Side-chain swaps in a nanobody against an LtfC/p132/Gp6 beta-sandwich protein

The target is an LtfC/p132/Gp6 beta-sandwich domain-containing protein, possibly just one domain of it, and the binder is a 122-residue nanobody. All structures and effects on binding described here are computed, not measured.

Target sequence: MSGFDPNEDSLILSEGADYVATFVERGVVWPAGTTAQIVFHELEDVGPFDATITLEGSITSNGQTVTGGMASFVIPKTSTGVATLPKGAKYRLMLTKEHTYCWFRGKVERQD

Starting nanobody: QVQLQESGGGLVQPGGSLRLSCAASGFVSTITLMYWVRQAPGEGREWVSVINVASGSTYYADSVKGRFTIARDNVKNTLYLLMDSLKSDDTAVYYCAALSKGDGGNIFVRHWGQGTQVTVSS

Computed backbone of the complex, before any changes:
Amino acid sequence: MSGFDPNEDSLILSEGADYVATFVERGVVWPAGTTAQIVFHELEDVGPFDATITLEGSITSNGQTVTGGMASFVIPKTSTGVATLPKGAKYRLMLTKEHTYCWFRGKVERQD
Amino acid sequence: QVQLQESGGGLVQPGGSLRLSCAASGFVSTITLMYWVRQAPGEGREWVSVINVASGSTYYADSVKGRFTIARDNVKNTLYLLMDSLKSDDTAVYYCAALSKGDGGNIFVRHWGQGTQVTVSS
């Protein structure tokens, strides 16, 4: 049975900088074939940006090792510019295991 | 790490009420989101309710709107789910969850509690 995470958060971008984020589901081993992507609504030429998936990996967070399924994203600086991803552009972060979930959604904000 | 401990589950009759608690400890200042998820026997996990820690904004699944209330005590770092008008199809293990953000970057970690059983039966 699926649901989605109704989490609304801004995707904060700066001209000339990569957007790098890692999402960890602590204590979980993801099934083979798990995928994740960031999709921008009504921007057909932008993305989607696929995650690098680790079914069970480890990362340091707040000085502690956390282990779990991981989705790592890079939106390269060639795509983070204001002309490409303006303030207010809508995004969804989709996680697909057995079903597809919308993990996060929101709008692009700028710190230019 | 963030640690989450649920309590307050039990057996209740249809139409009854329960209050679930989830005590958060460890790196609690890093928590941005707290929420409840439930899993009925033989089912996948279903999102129930969520609260944004900073803003206090709340969201409810359609199946529980008007019956369940999520709240958080910021001093005690305790999440609550007040469940009213319980139905048999609310029977599930209820999990507390939290999303934390790591220092120095965009590292988002979802933490889970161990769950507390709620059984709605006459």

Numbering runs sequentially along each chain and follows no antibody scheme. The starting design lays its third binding loop, CDR3, alongside a target strand, with binder Asn106, Phe108 and Arg110 forming backbone-to-backbone hydrogen bonds to target Thr22, Val24 and Arg26. Between them, binder Ile107 rests on target Ile59, and binder Val109 meets target Val24, Arg26 and Val66. Elsewhere, binder Leu33, Trp47 and Val50 touch the target's N-terminal segment. Each round makes one swap in the template, meaning the best design so far.

Round 1. Problem: What does L33V, which shortens a hydrophobic side chain in CDR1, do to the design? Solution: It is predicted to be neutral, and the template is unchanged. Leu33 lies against target Asn7, whereas valine finds no lasting partner. Binder Gln1 also loses its packing against target Gln64, so both contacts appear dispensable.

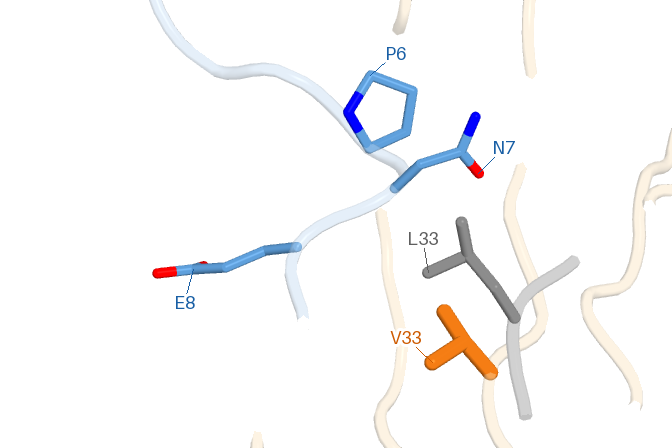
L33V near target Pro6, Asn7 and Glu8, with the old side chain gray, the new one orange and target residues blue. Only one of the repeated predictions is pictured each time, with dashes for its possible hydrogen bonds; the description keeps to bonds found in a majority of the models.

Round 2. Problem: F108Q trades an aromatic ring in CDR3 for a polar amide. How does it rank? Solution: Far lower, so Phe108 stays. Phenylalanine leans on target Phe23 while its backbone pairs with target Thr22 and Val24. The variant cannot be placed reliably on the target. Since glutamine could make the same backbone bonds, the ring's packing is probably what is missed.

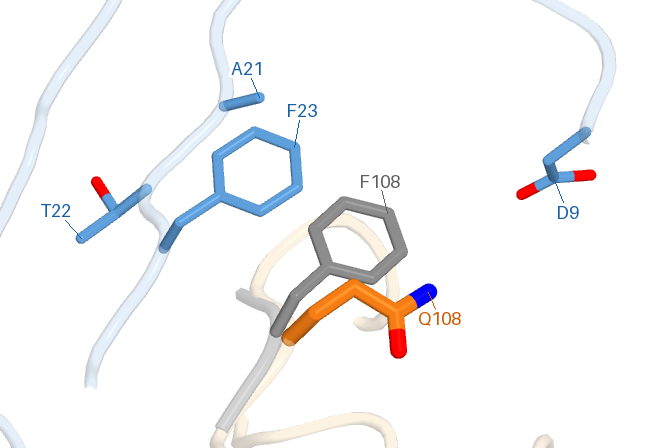
F108Q laid onto the template's pose, with target Asp9, Ala21, Thr22 and Phe23.

Round 3. Problem: What follows from I107M, an exchange of hydrophobic residues in CDR3? Solution: Predicted affinity is much lower, and the swap is dropped. Ile107 sits against target Ile59, but the methionine variant has no dependable binding geometry. Isoleucine's beta-branched shape favors an extended backbone, which may suit this stretch better than a long, flexible side chain.

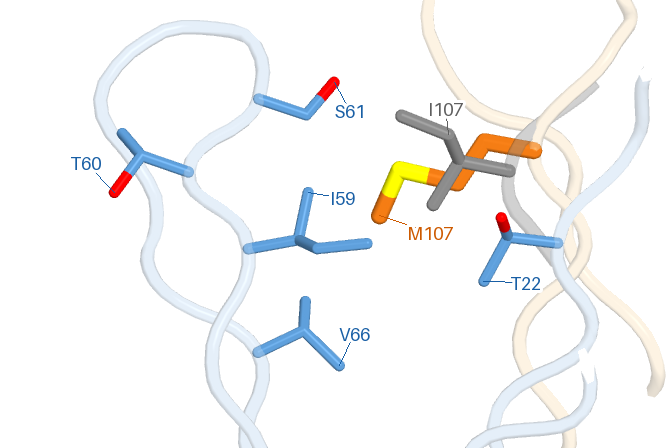
I107M with target Thr22, Ile59, Thr60, Ser61 and Val66.

Round 4. Problem: N106D keeps the shape of a CDR3 side chain and adds a negative charge. What is the effect? Solution: It is expected to reduce affinity sharply, so Asn106 remains. Asparagine hydrogen-bonds to the backbone of target Val20, touches target Ala21 and pairs with target Thr22. The variant's placement is uncertain, but a likely cause is that aspartate's side chain cannot donate a hydrogen bond to a backbone carbonyl.

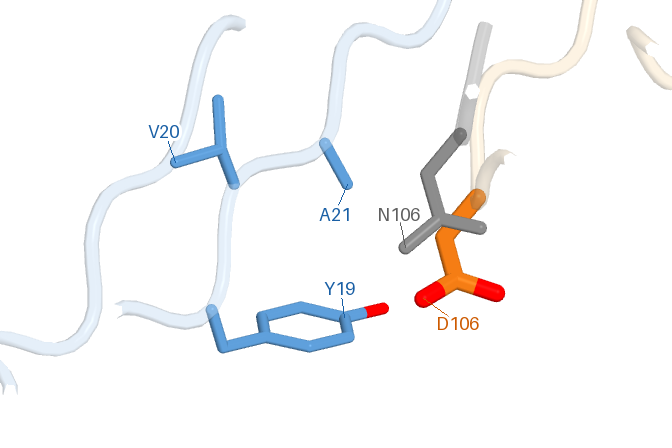
N106D laid onto the template's pose, with target Tyr19, Val20 and Ala21.

Round 5. Problem: How does the design respond when K101G removes a CDR3 side chain? Solution: The swap is predicted to be strongly deleterious and is not kept. Lys101 only grazes target Asn62, so its contacts do not explain why the variant lacks a convincing bound arrangement. Glycine may make the loop too flexible.

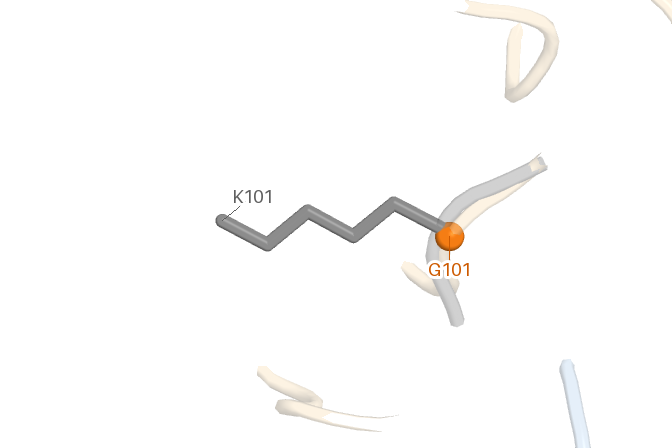
K101G laid onto the template's pose, with no target residue close enough to draw.

Round 6. Problem: I107R puts a long, positively charged residue into CDR3. Where does it rank? Solution: Far lower than the template, which keeps Ile107. The hydrophobic contact with target Ile59 gives way to a complex that cannot be modelled with confidence. Taken with methionine, this suggests that the site needs isoleucine's compact shape, and that hydrophobicity alone is insufficient.

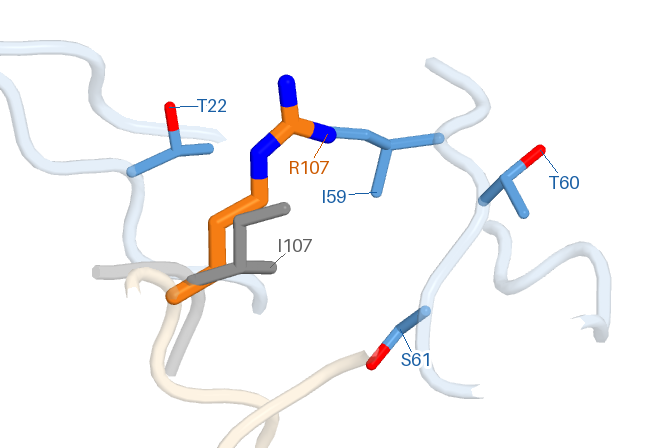
I107R laid onto the template's pose, with target Thr22, Ile59, Thr60 and Ser61.

Round 7. Problem: What happens when V50Y brings a large aromatic side chain into CDR2? Solution: Predicted affinity is higher, and this variant becomes the template. Tyrosine, like valine, rests on target Pro6. Binder Phe108 gains packing against target Asp9 and Phe104, while binder Gln1 and Leu33 leave target Gln64 and Asn7, and binder Trp47 loses its hydrogen bond to target Phe4. A ring may cover proline well, but the benefit could also lie in the wider rearrangement.

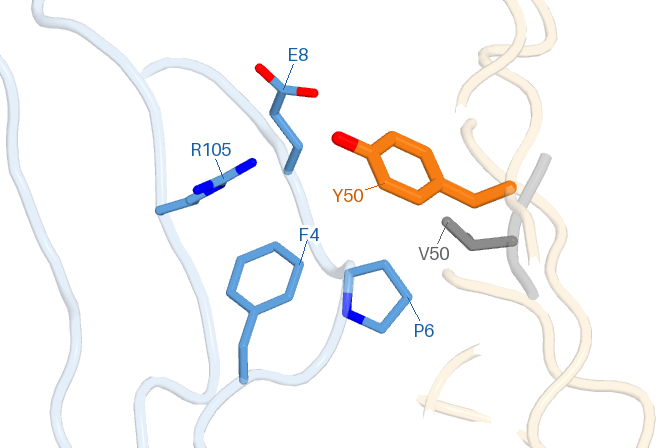
V50Y with target Phe4, Pro6, Glu8 and Arg105.

Round 8. Problem: T32N replaces a hydroxyl-bearing CDR1 side chain with an amide. How does it fare? Solution: It ranks far lower and is set aside. Thr32 only brushes target Asp9, whereas asparagine hydrogen-bonds to it. Binder Phe108 loses its contact with that aspartate, and binder Arg110 gains one with target Trp103. These changes hardly explain so large a drop, but they show that an added hydrogen bond need not help.

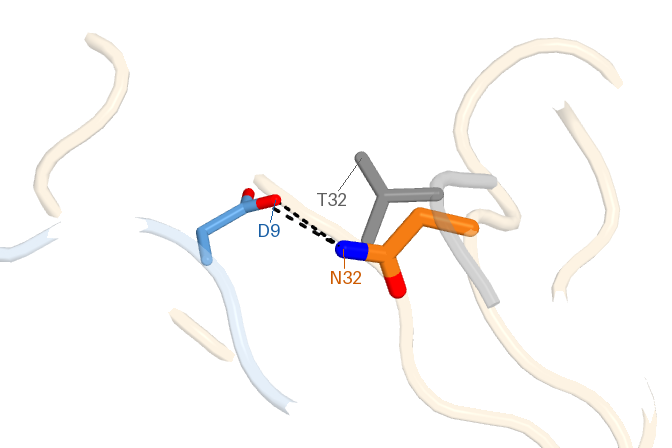
T32N beside target Asp9.

Round 9. Problem: What comes of R110F, which exchanges a positive charge in CDR3 for an aromatic ring? Solution: It is expected to enhance affinity and joins Tyr50 in the template. Arginine's salt bridges to target Asp5 and Glu25 disappear, but phenylalanine keeps the backbone pairing with target Val24 and Arg26 and still lies against Glu25. The nanobody shifts, and its Trp112 gains a hydrogen bond to target Glu25, while binder Tyr35 and Lys101 part from target Pro6 and Asp9. Exposed salt bridges often yield little net energy, so ring packing and the new fit may outweigh them.

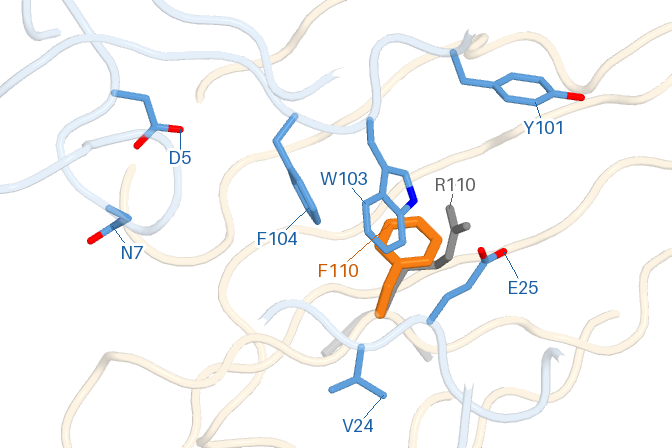
R110F with nearby target residues, including Asp5, Val24, Glu25, Trp103 and Phe104.

Round 10. Problem: L99G strips a hydrophobic side chain from early in CDR3. What is the result? Solution: Predicted affinity is lower, so Leu99 is retained. Leucine nestles against target Phe104, and glycine has no stable contact. Binder Phe108 picks up packing against target Asp9 and Phe104, apparently too little to compensate.

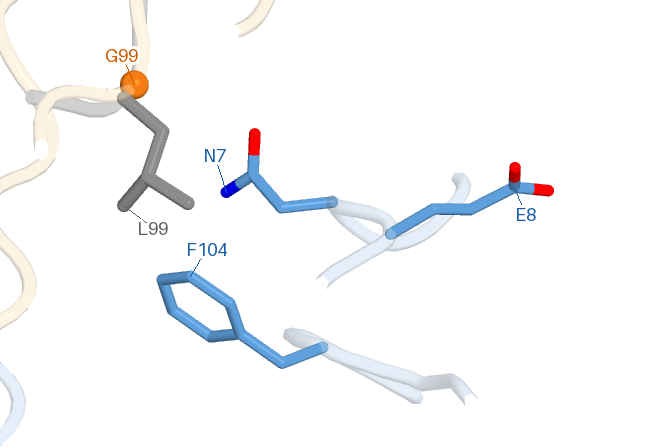
L99G with target Asn7, Glu8 and Phe104.

Round 11. Problem: How does G102I, which adds branched bulk to CDR3, compare with the template? Solution: It ranks about level and is not adopted. Glycine skims target Ser61 and Asn62, and isoleucine just as lightly meets target Ser61 and Gln64. Gains elsewhere, including a salt bridge from binder Lys101 to target Asp9, may offset binder Asp103 losing its hold on target Asn62.

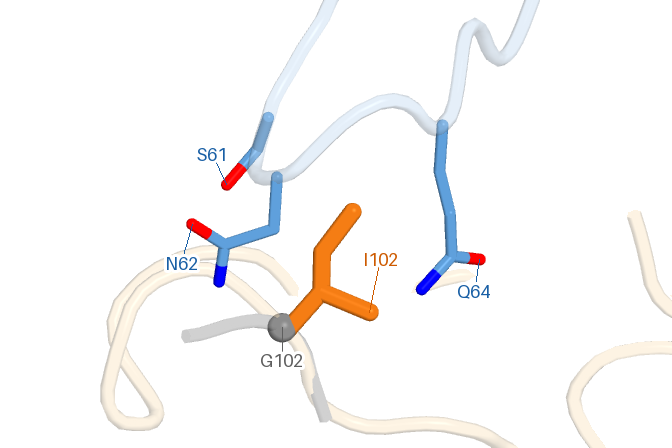
G102I with target Ser61, Asn62 and Gln64.

Round 12. Problem: Y50V restores the original CDR2 valine, now alongside Phe110. What does it do? Solution: It is predicted to be neutral, and the template keeps Tyr50. In this template tyrosine has no persistent target contact, while valine reaches target Phe4 and Pro6. Tyrosine's earlier advantage seems to depend on how the nanobody sits before R110F.

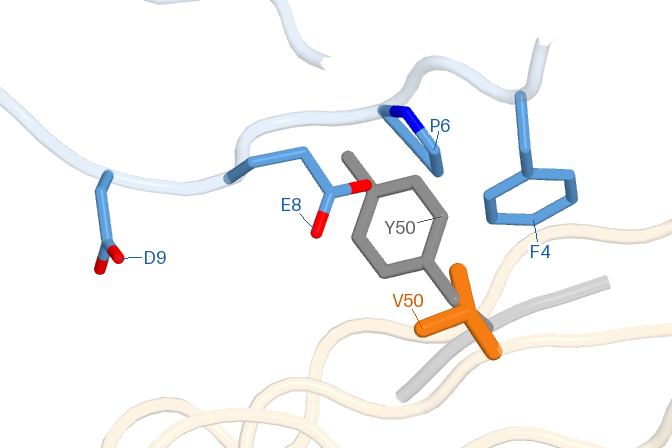
Y50V with target Phe4, Pro6, Glu8 and Asp9.

Round 13. Problem: What if F110N puts a small polar residue in place of this CDR3 ring? Solution: The variant ranks lower, and Phe110 stays. Asparagine preserves the backbone bonds to target Val24 and Arg26 but loses the packing against target Glu25. Both arginine and phenylalanine supply that packing, which suggests that the position rewards a side chain large enough to cover the glutamate.

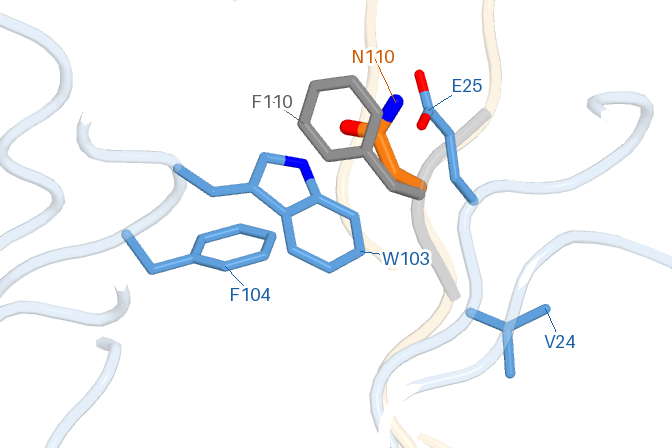
F110N with target Val24, Glu25, Trp103 and Phe104.

Round 14. Problem: K101H replaces a CDR3 lysine with a mostly uncharged ring. How does predicted affinity respond? Solution: It is essentially unchanged, as is the template. Lys101 here uses its backbone to hydrogen-bond to target Asn62, while histidine makes only glancing contact with target Asp9 and Asn62. Neither that bond nor the full positive charge appears essential.

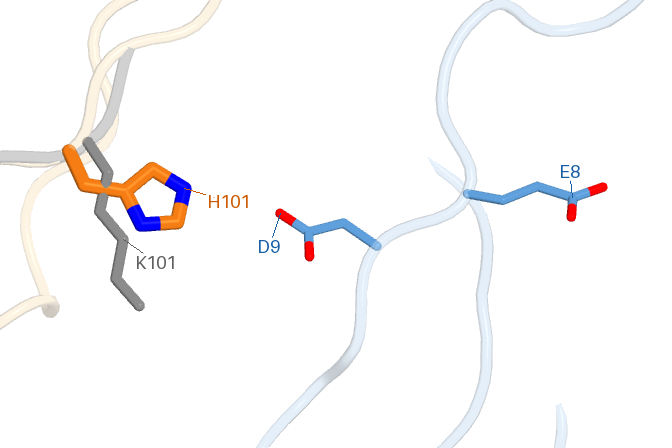
K101H with target Glu8 and Asp9.

Round 15. Problem: What about K101S, a small hydroxyl side chain at the same position? Solution: It ranks about the same, and Lys101 remains. Serine keeps the backbone bond to target Asn62, and binder Tyr59 gains contact with target Asp5. The tolerance of serine and histidine fits the idea that glycine's penalty comes from flexibility, although glycine's result belongs to an earlier template.

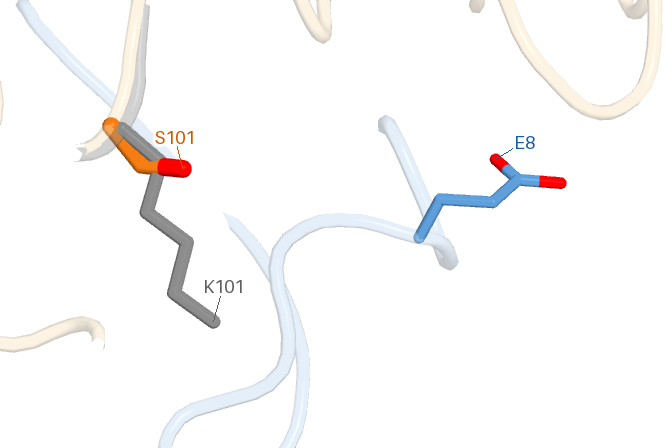
K101S with target Glu8.

Round 16. Problem: V109W greatly enlarges a hydrophobic CDR3 residue. What is expected? Solution: The swap is expected to reduce affinity substantially and is discarded. Valine fits against target Arg26 and Val66. Tryptophan keeps Val66 and reaches target Val24 and Ser61, but leaves Arg26. Its bulk may strain the fit beside the paired strands, where a small beta-branched residue sits easily.

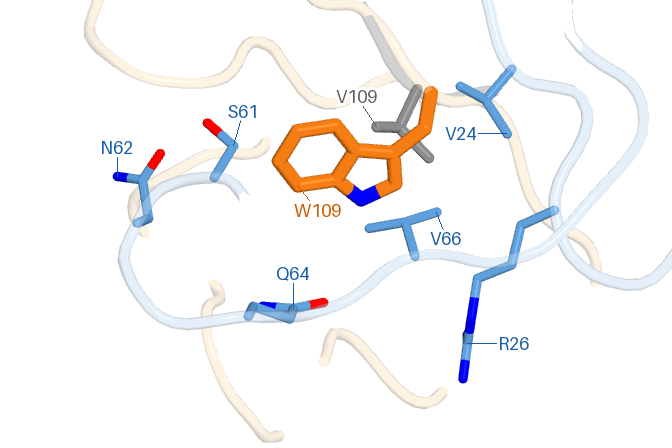
V109W with target Val24, Arg26, Ser61, Asn62, Gln64 and Val66.

Round 17. Problem: What is the effect of D103N, which removes a negative charge from CDR3? Solution: It is predicted to be neutral, leaving Asp103 in place. Both residues hydrogen-bond through their backbone to target Asn62, and only aspartate also packs against it. The charge and that packing seem to matter little.

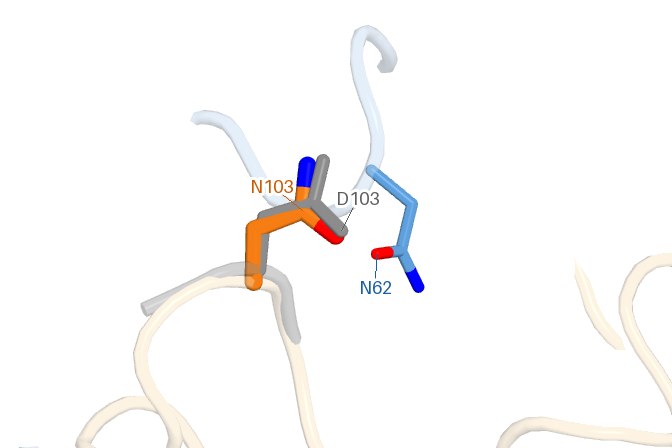
D103N beside target Asn62.

The best design overall is the template from round 9, carrying V50Y and R110F. It ranks far higher than the start, and its interface is predicted with moderate confidence.

Final nanobody: QVQLQESGGGLVQPGGSLRLSCAASGFVSTITLMYWVRQAPGEGREWVSYINVASGSTYYADSVKGRFTIARDNVKNTLYLLMDSLKSDDTAVYYCAALSKGDGGNIFVFHWGQGTQVTVSS

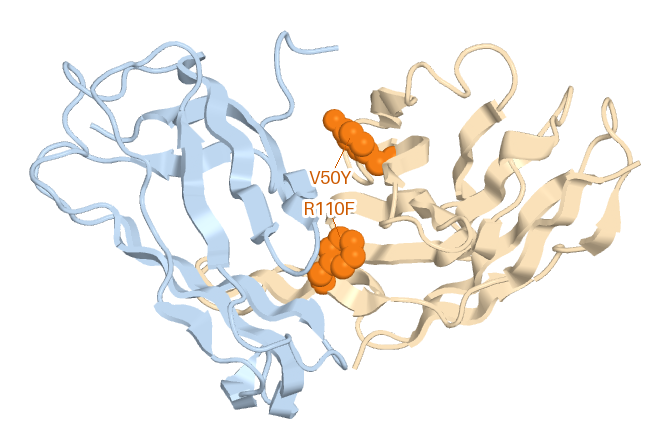
The whole final complex, with the target pale blue, the binder pale orange and side chains that differ from the start as orange spheres.

The predictions favor a binder whose CDR3 pairs with the target backbone from Thr22 to Arg26 and supports that pairing with well-fitted side chains. On the binder, that means a neutral amide at 106, compact beta-branched residues at 107 and 109 facing target Ile59 and Val66, and aromatic rings at 108 and 110 against target Phe23 and Glu25. They also favor binder Leu99 against target Phe104, and threonine over asparagine at binder position 32. Tyrosine at binder position 50 is preferred with Arg110, but valine does about as well once Phe110 is present.

Binder positions 101 to 103 accept some variety. The changes the predictions disfavor are glycine at 99 or 101, a negative charge at 106, long flexible side chains at 107, a bulky ring at 109, and polar amides in place of the rings at 108 and 110.